Nanobody substitutions against a plant PABC domain

The starting design is a 126-residue nanobody (VHH), modelled with all three CDR loops against a mostly helical surface of its target, a PABC domain-containing protein from Mesangiospermae. Every structure and every statement about binding here comes from computation, with no experimental measurement behind it.

Target sequence, possibly one domain of the full protein: MDNNNMPLPIGALASNLANTSPEQQRTMLGENLYPLVEKLEVESAAKVTGILLEMDQTEVLHLLASPEALEAKVAEAIDVLRSVAVGGAAEQLASLNLS

Starting nanobody: EVQLVESGGGVVQPGGSLRLSCAASGFTFSLVSMYWYRQAAGIERELIASITILGSTKYVDSVKGRFTISRDNSENTMYLQMNSLRAEDTGLYYCAKAPPYEFGVPGGPPGEPDVWGQGTLVTVSS

The predicted pose of the binder on its target:
């Protein structure tokens, strides 16, 4: 993580956001979040990033600055995604195991 | 077919309470953010409360502390508990859903709801 692909420092990102539209702000935040989320959750990084972008900008900036906060929020998002998948698998197992 | 159906509107005196429900069908409710809007006569629809996929809530200042948005993903239902109602709360109340979104789509996330209910009327009269 020591090359040019690292996310922008939080101060530079906050400065850049000041002069952008709300839609551009979400895109900029997502571009910085996505590589960090991908390190934690490769298969669902796009979905998890989208879920996290629903948070207030201040909260998202906090996640970018705090690896522990980010890990916790990613785990919450994965739990939501996993609970949908588990529900589907449980339904399939129930239909198979009706003996 | 995607549907949102509001219920629970009615006539109530100032200071009273109502609980609105929004029954959802035709989509995976737990993976969609949800909104309550209201529209008074002669005024544009106003977003008043939102609840995210992870359960975070936001409110417009005029309803903070009086209204509570919640969701029950097992029942595919969103609620709006309205307390300390005032005459200015009179209007049509709509539930709405966010379109699905994941990061990486060019042009960014959509900013507006894609499906609306038909509304339930709340009248606060003295």
């Amino acid at each position: 993580m020591d090359n040019n692909n690292m996310p922008l420092p939080i101060g530079a990102l906050a400065s850049n956001l000041a002069n952008t539209s709300p839609e551009q702000q979400r895109t900029m935040l997502g571009e910085n979040l996505y590589p960090l989320v991908e390190k934690l959750e490769v298969e669902s990084a796009a979905k998890v990033t989208g879920i996290l972008l629903e948070m207030d900008q201040t909260e998202v900036l906090h996640l970018l600055a705090s690896p522990e906060a980010l890990e916790a929020k990613v785990a919450e998002a994965i739990d939501v995604l996993r609970s949908v998948a588990v529900g589907g698998a449980a339904e399939q197992l129930a239909s198979l195991n009706l003996s | 077919e995607v549907q949102l159906v509001e219920s629970g509107g009615g006539v109530v005196q100032p200071g009273g309470s109502l609980r609105l429900s929004c029954a959802a069908s035709g989509f995976t409710f737990s993976l969609v953010s949800m909104y309550w809007y209201r529209q008074a006569a002669g005024i544009e629809r106003e977003l008043i409360a939102s609840i995210t996929i992870l359960g975070s809530t936001k409110y417009v200042d005029s309803v903070k502390g009086r209204f509570t948005i919640s969701r029950d993903n097992s029942e595919n239902t969103m609620y709006l508990q309205m307390n300390s109602l005032r005459a200015e709360d009179t209007g049509l109340y709509y539930c709405a859903k966010a379109p699905p979104y994941e990061f990486g789509v060019p042009g960014g996330p959509p900013g507006e709801p894609d499906v609306w209910g038909q509304g339930t009327l709340v009248t606060v009269s003295s």

Numbering is sequential along each chain, without an antibody scheme, and residues belong to the binder unless marked as the target's. In CDR1, T28 touches target V84, L31 rests on target L81 and V84, and S33 hydrogen-bonds to target E54. In CDR2, T52 and I53 also meet target E54, with I53 adding a backbone hydrogen bond to it and a contact with target I51. L54 lies against target I51, E76 and A77, and K58 forms a salt bridge with target D56.

In CDR3, Y101 covers target G50, E102 lies along target A46 and K47, and P109 touches target R26. F103 sits among target G30, E31, Y34, T49 and L53, and its backbone hydrogen-bonds to that of target A46. This design is the first baseline, the running best on which each trial is built and against which it is compared.

Trial 1. S33H/F103R is predicted to bind far worse, and the baseline stands. The variant cannot be placed reliably on the target, so its contacts are unknown. Arginine brings a charge to the site of the F103 ring, and histidine may disrupt the hydrogen bond from position 33 to target E54. Either could be responsible.

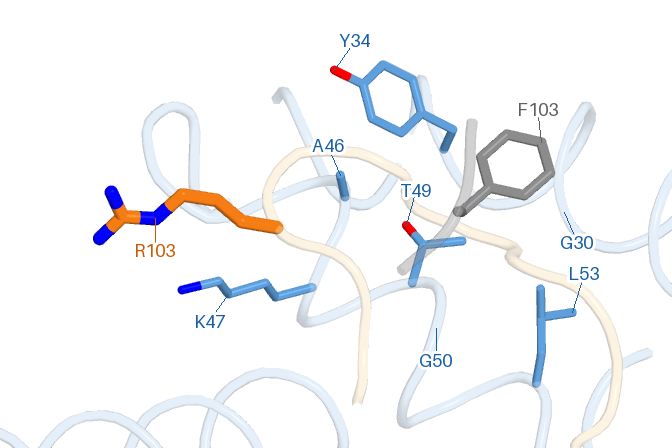
F103R, with the variant laid onto the earlier pose, shows the old side chain in gray, the new in orange and target residues including Y34, T49 and L53 in blue. Each close-up shows one of several predicted models, with close polar atoms joined by dashes; the text follows the consensus of the predictions, so the two can differ.

Trial 2. With P100L/E112V, predicted affinity increases, and both CDR3 substitutions enter the baseline. P100 has no stable contact, whereas L100 reaches target K47 and I51, plausibly matching the lysine's hydrocarbon stem and the nonpolar isoleucine. Position 112 stays off the target, and P110 replaces P109 against target R26. Leucine is the likelier contributor, though it is not tested alone.

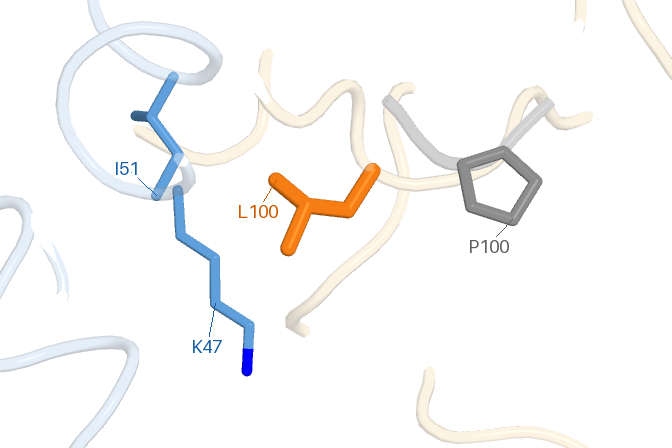
P100L is shown beside target K47 and I51.

Trial 3. S30G/V105S leaves computed binding about level and is not kept. S30 grazes target V80 and V84, while glycine grazes only the former. Serine at 105 gives up a faint contact with target A46. Both positions appear peripheral, with little to lose.

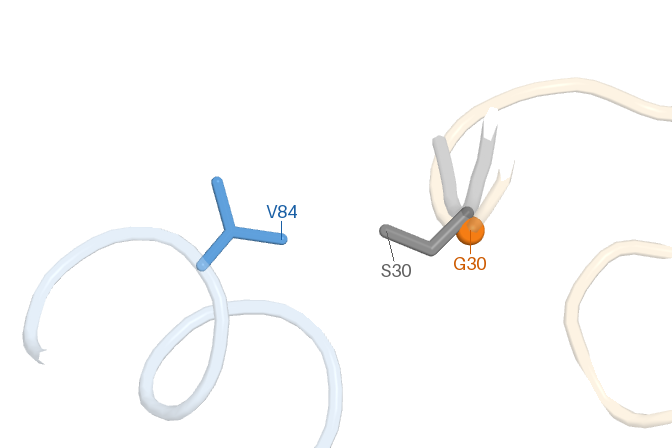
S30G is shown near target V84.

Trial 4. L54I/F103S comes out far behind in the prediction and is dropped. No dependable binding arrangement emerges. Serine is much too small to fill the space F103 occupies against target G30, Y34 and L53, while the branching of isoleucine may alter the fit of position 54 on target I51 and A77. Their effects cannot be separated.

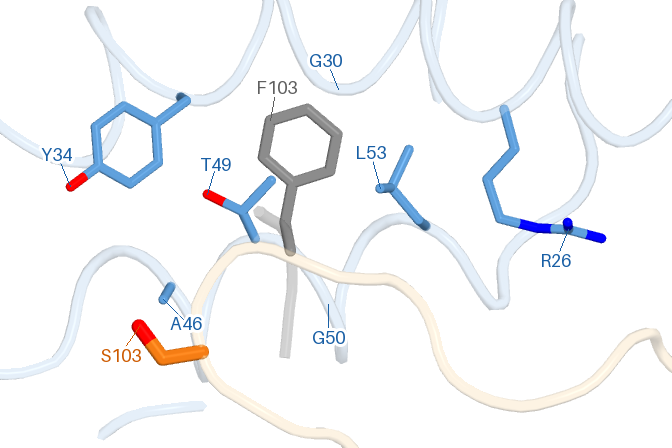
F103S, overlaid on the earlier pose, is shown with target G30, Y34, T49 and L53.

Trial 5. Computed binding goes up with V32S/G108Y, which joins the baseline. Neither position 32 in CDR1 nor position 108 in CDR3 holds a steady contact with the target before or after, so the contacts do not explain the gain.

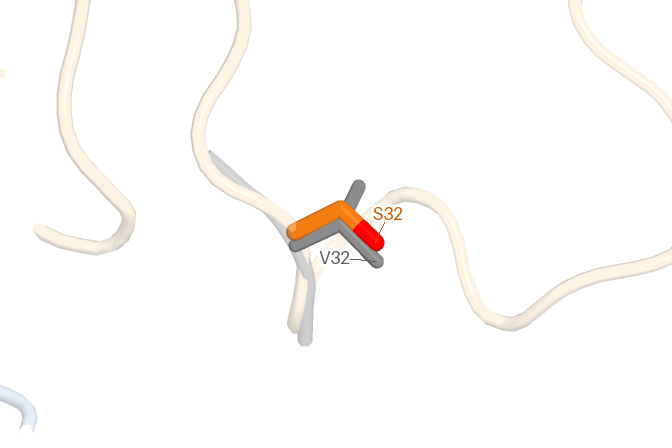
V32S is shown with no target residue close enough to draw.

Trial 6. Y101V/E102D is predicted to bind worse and is set aside. Valine only brushes target G50, which the tyrosine ring covers. D102 keeps the contacts with target A46 and K47 and adds a salt bridge to that lysine. Y108 moves onto target R26 and L53 as P110 leaves the arginine. Lost aromatic coverage may outweigh the new charge pair, though the shorter acid could carry its own cost.

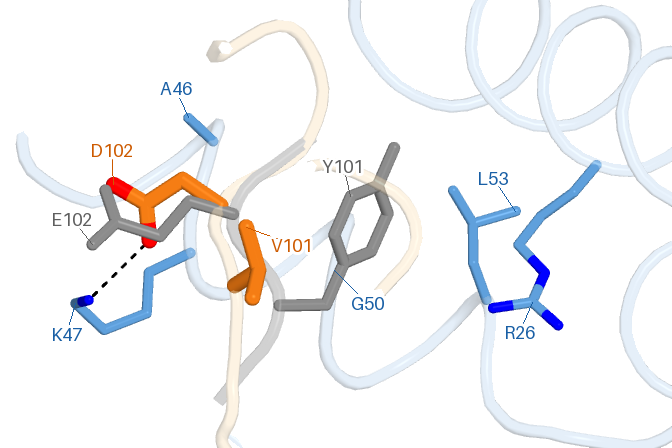
Y101V/E102D is shown with target R26, A46, K47, G50 and L53.

Trial 7. For T28K/K58R, predicted affinity is essentially unchanged, and the baseline stays. T28 only skims target Q92 and S95 in this baseline, while lysine settles against target V84. R58 preserves the salt bridge to target D56 and adds a hydrogen bond to the backbone of target E54. Either positive side chain seems acceptable at 58.

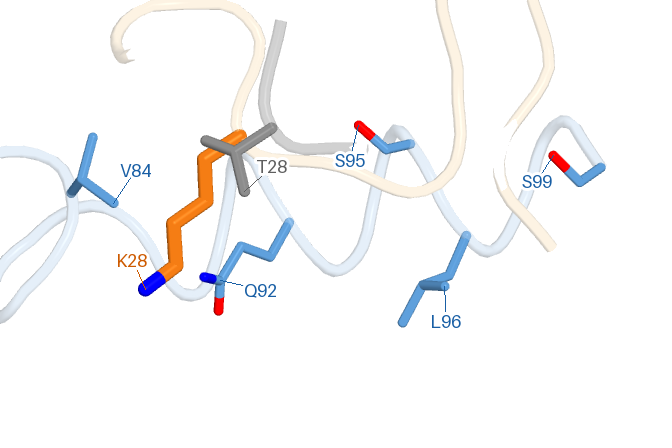
T28K is shown with target V84, Q92 and S95.

Trial 8. S32N/S33K comes out ahead in the prediction, and both substitutions are carried forward. Position 32 still makes no steady contact. At 33, the serine hydrogen bond to target E54 gives way to a lysine lying against that glutamate. Opposite charges may help, although no salt bridge is modelled here and a contribution from N32 cannot be excluded.

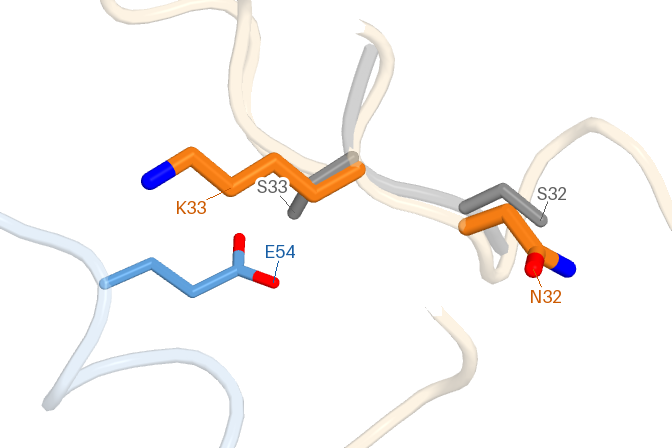
S32N/S33K is shown beside target E54.

Trial 9. With I53N/F103Y, computed binding goes down sharply, and the pair is discarded. The variant has no trustworthy placement. Asparagine puts a polar amide where I53 meets target I51 and E54, and tyrosine adds a hydroxyl that the F103 site may not accommodate. The loss cannot be assigned to tyrosine alone.

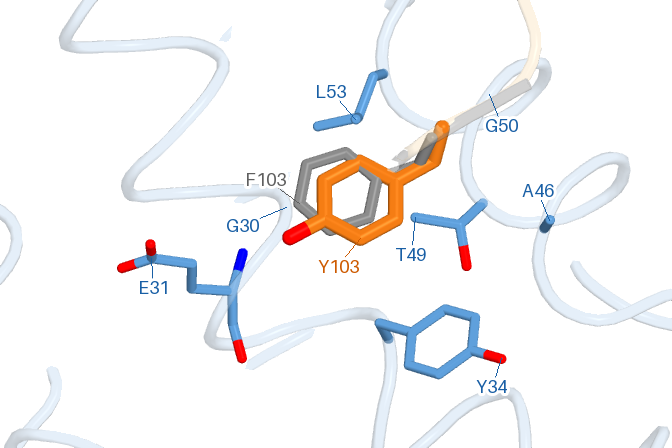
F103Y is shown among target G30, E31, Y34, T49 and L53.

Trial 10. Predicted affinity decreases greatly with I53N/L100M, so the baseline holds. N53 still touches target I51 but loses both the packing and the backbone hydrogen bond with target E54. M100 retains leucine's partners, target K47 and I51, which points to position 53 as the likelier cause. A new K33 salt bridge to target E54 and a Y101 contact with target G50 do not compensate.

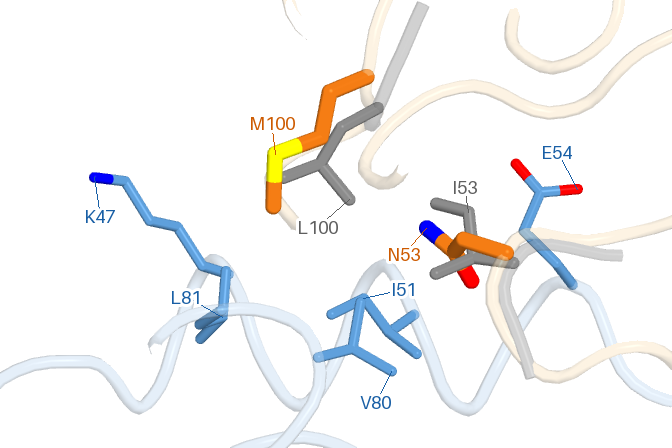
I53N/L100M is shown with target K47, I51 and E54.

Trial 11. K33S/L100P, which restores two starting residues, is predicted to bind far worse and is not adopted. Proline loses the contacts with target K47 and I51, and serine scarcely reaches target E54. Although Y101 gains target G50, the unchanged I53 loses its packing and backbone hydrogen bond with target E54, suggesting that the disturbance spreads into CDR2.

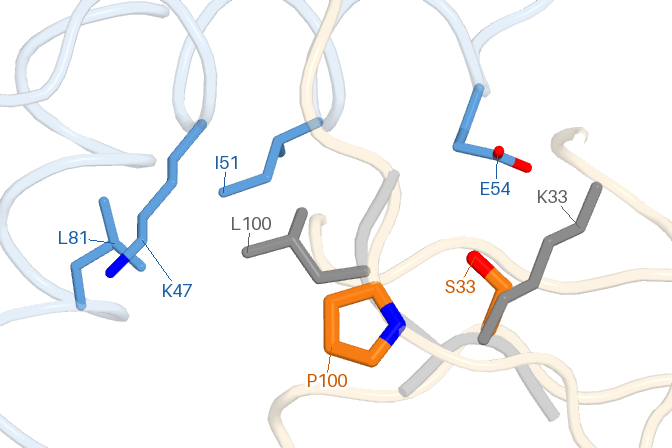
K33S/L100P is shown with target K47, I51, E54 and L81.

Trial 12. L100P/V112E falls far behind in the prediction, leaving the baseline in place. This reversal of trial 2 again removes the leucine contacts with target K47 and I51, while Y101 gains target G50. Position 112 has no steady partner in either form. Together with trial 11, this supports a role for L100, although proline is never introduced alone.

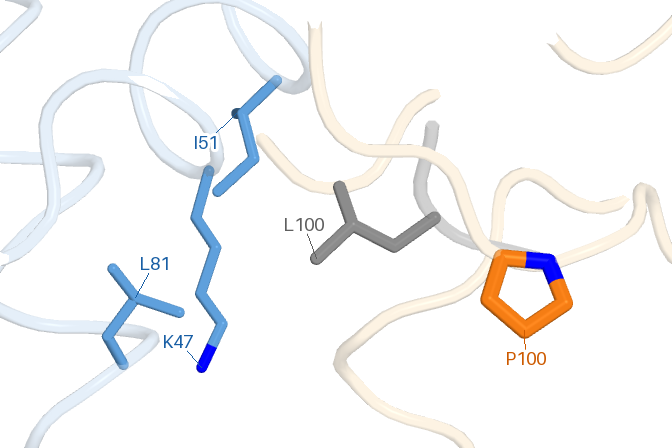
L100P is shown near target K47, I51 and L81.

Trial 13. Computed binding drops steeply for I53F/F103W, and neither substitution is kept. Tryptophan retains the partners and backbone hydrogen bond of F103 and adds packing against target A46. F53 keeps target I51 but loses its contact and backbone bond with target E54, even as K33 forms a salt bridge there. The resemblance to trial 10 implicates position 53, without clearing the bulkier tryptophan.

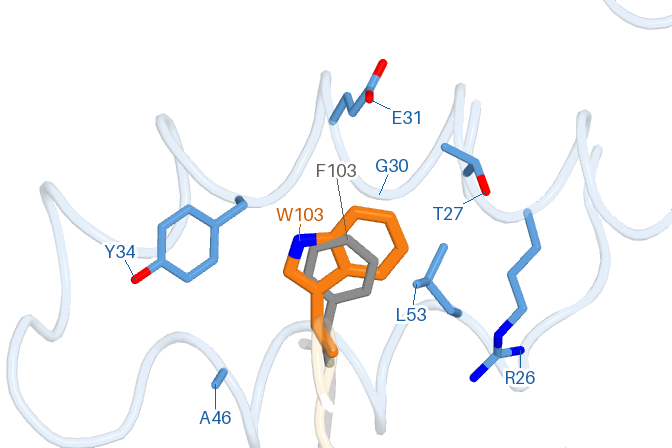
F103W is shown among target T27, G30, E31, Y34, A46 and L53.

Trial 14. T52R/E102R lowers predicted affinity and is dropped. R52 keeps the contact with target E54, hydrogen-bonds to its backbone and forms a salt bridge with target D56. R102 loses target A46 and remains against target K47. Placing two positive charges together may cost more than the new CDR2 bonds return.

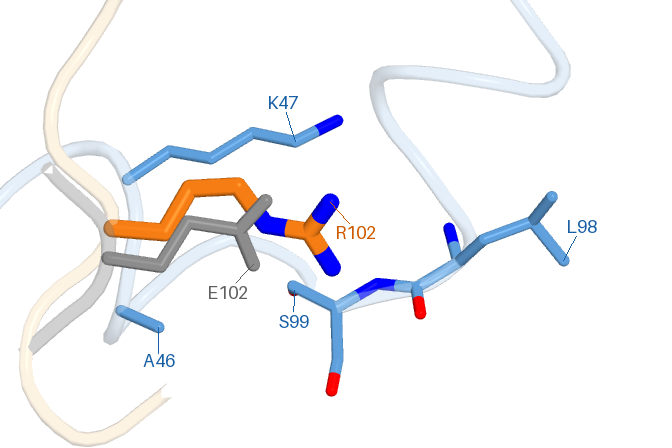
E102R is shown with target A46, K47, L98 and S99.

Trial 15. L31Q/I53W is predicted to bind much worse, and the baseline is retained. Glutamine trades nonpolar contact with target L81 and V84 for hydrogen bonds to the backbone of target V80 and L81. W53 touches target I51, E54 and V80 but lacks isoleucine's backbone hydrogen bond. K33 shifts from packing to a salt bridge with target E54. Lost hydrophobic contact at 31 and excess bulk at 53 are both plausible causes.

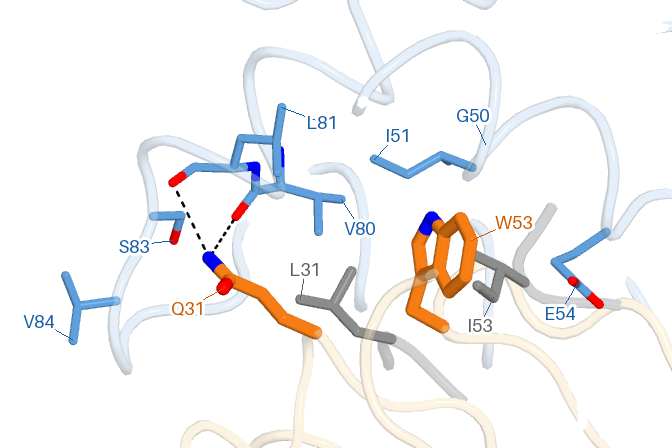
L31Q/I53W is shown with target I51, E54, V80, L81 and V84.

Trial 16. With L31M/L100H, predicted affinity decreases by a large margin, and the pair is not kept. Methionine retains target L81 and V84 and adds target I51, while I53 gains target V80. Histidine loses target I51 and only grazes target K47. Its more polar, rigid ring probably suits this patch less well than leucine, though M31 may share the cost.

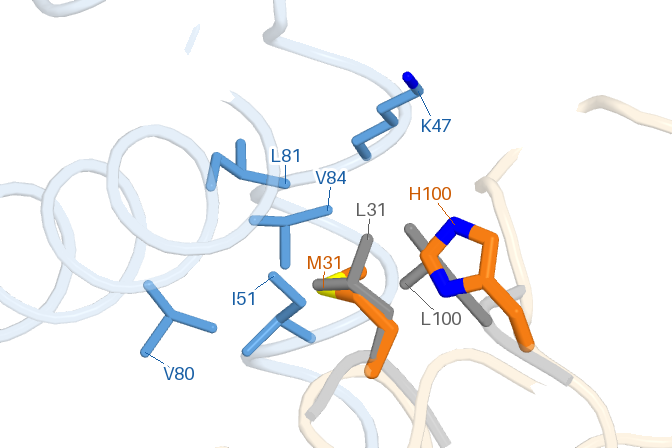
L31M/L100H is shown with target K47, I51, V80, L81 and V84.

The best design overall is the baseline set in trial 8, carrying V32N/S33K/P100L/G108Y/E112V relative to the start. It is predicted to bind far better than the starting nanobody, and its interface is modelled with moderate confidence.

Final sequence: EVQLVESGGGVVQPGGSLRLSCAASGFTFSLNKMYWYRQAAGIERELIASITILGSTKYVDSVKGRFTISRDNSENTMYLQMNSLRAEDTGLYYCAKAPLYEFGVPGYPPGVPDVWGQGTLVTVSS

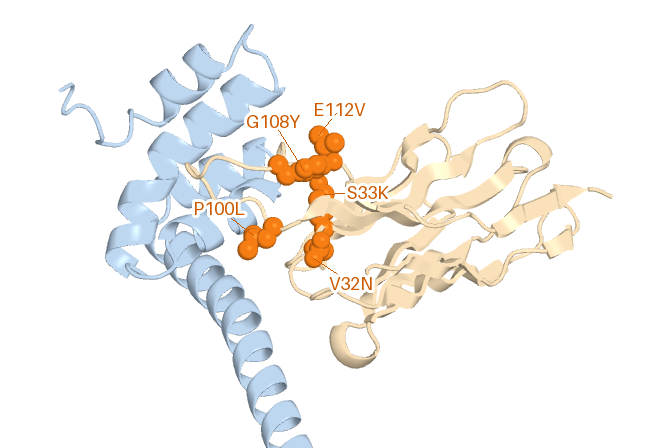
The whole final complex is shown with the target in pale blue, the binder in pale orange and side chains that differ from the start as orange spheres.

The predictions favor nonpolar contact across the target's helices, with complementary charges alongside. Because substitutions come in pairs, each positional preference is an inference. In CDR3, they favor phenylalanine at 103, against target T27, G30, E31, Y34, T49 and L53, and leucine at 100, across target K47 and I51. In CDR2, they favor isoleucine at 53, with its backbone hydrogen bond to target E54 intact, and L54 beside it on target I51. In CDR1, leucine at 31 suits target L81 and V84.

The favored charges are lysine at 33 near target E54, lysine or arginine at 58 near target D56, and glutamate at 102 near target K47. N32, Y108 and V112 accompany predicted gains but have no steady contacts in the final model. The predictions argue against replacing F103, even with another aromatic, and against asparagine or large rings at 53, proline or histidine at 100, glutamine at 31 and a positive charge at 102. Extra salt bridges and hydrogen bonds do not rescue computed binding in the variants that give up existing packing.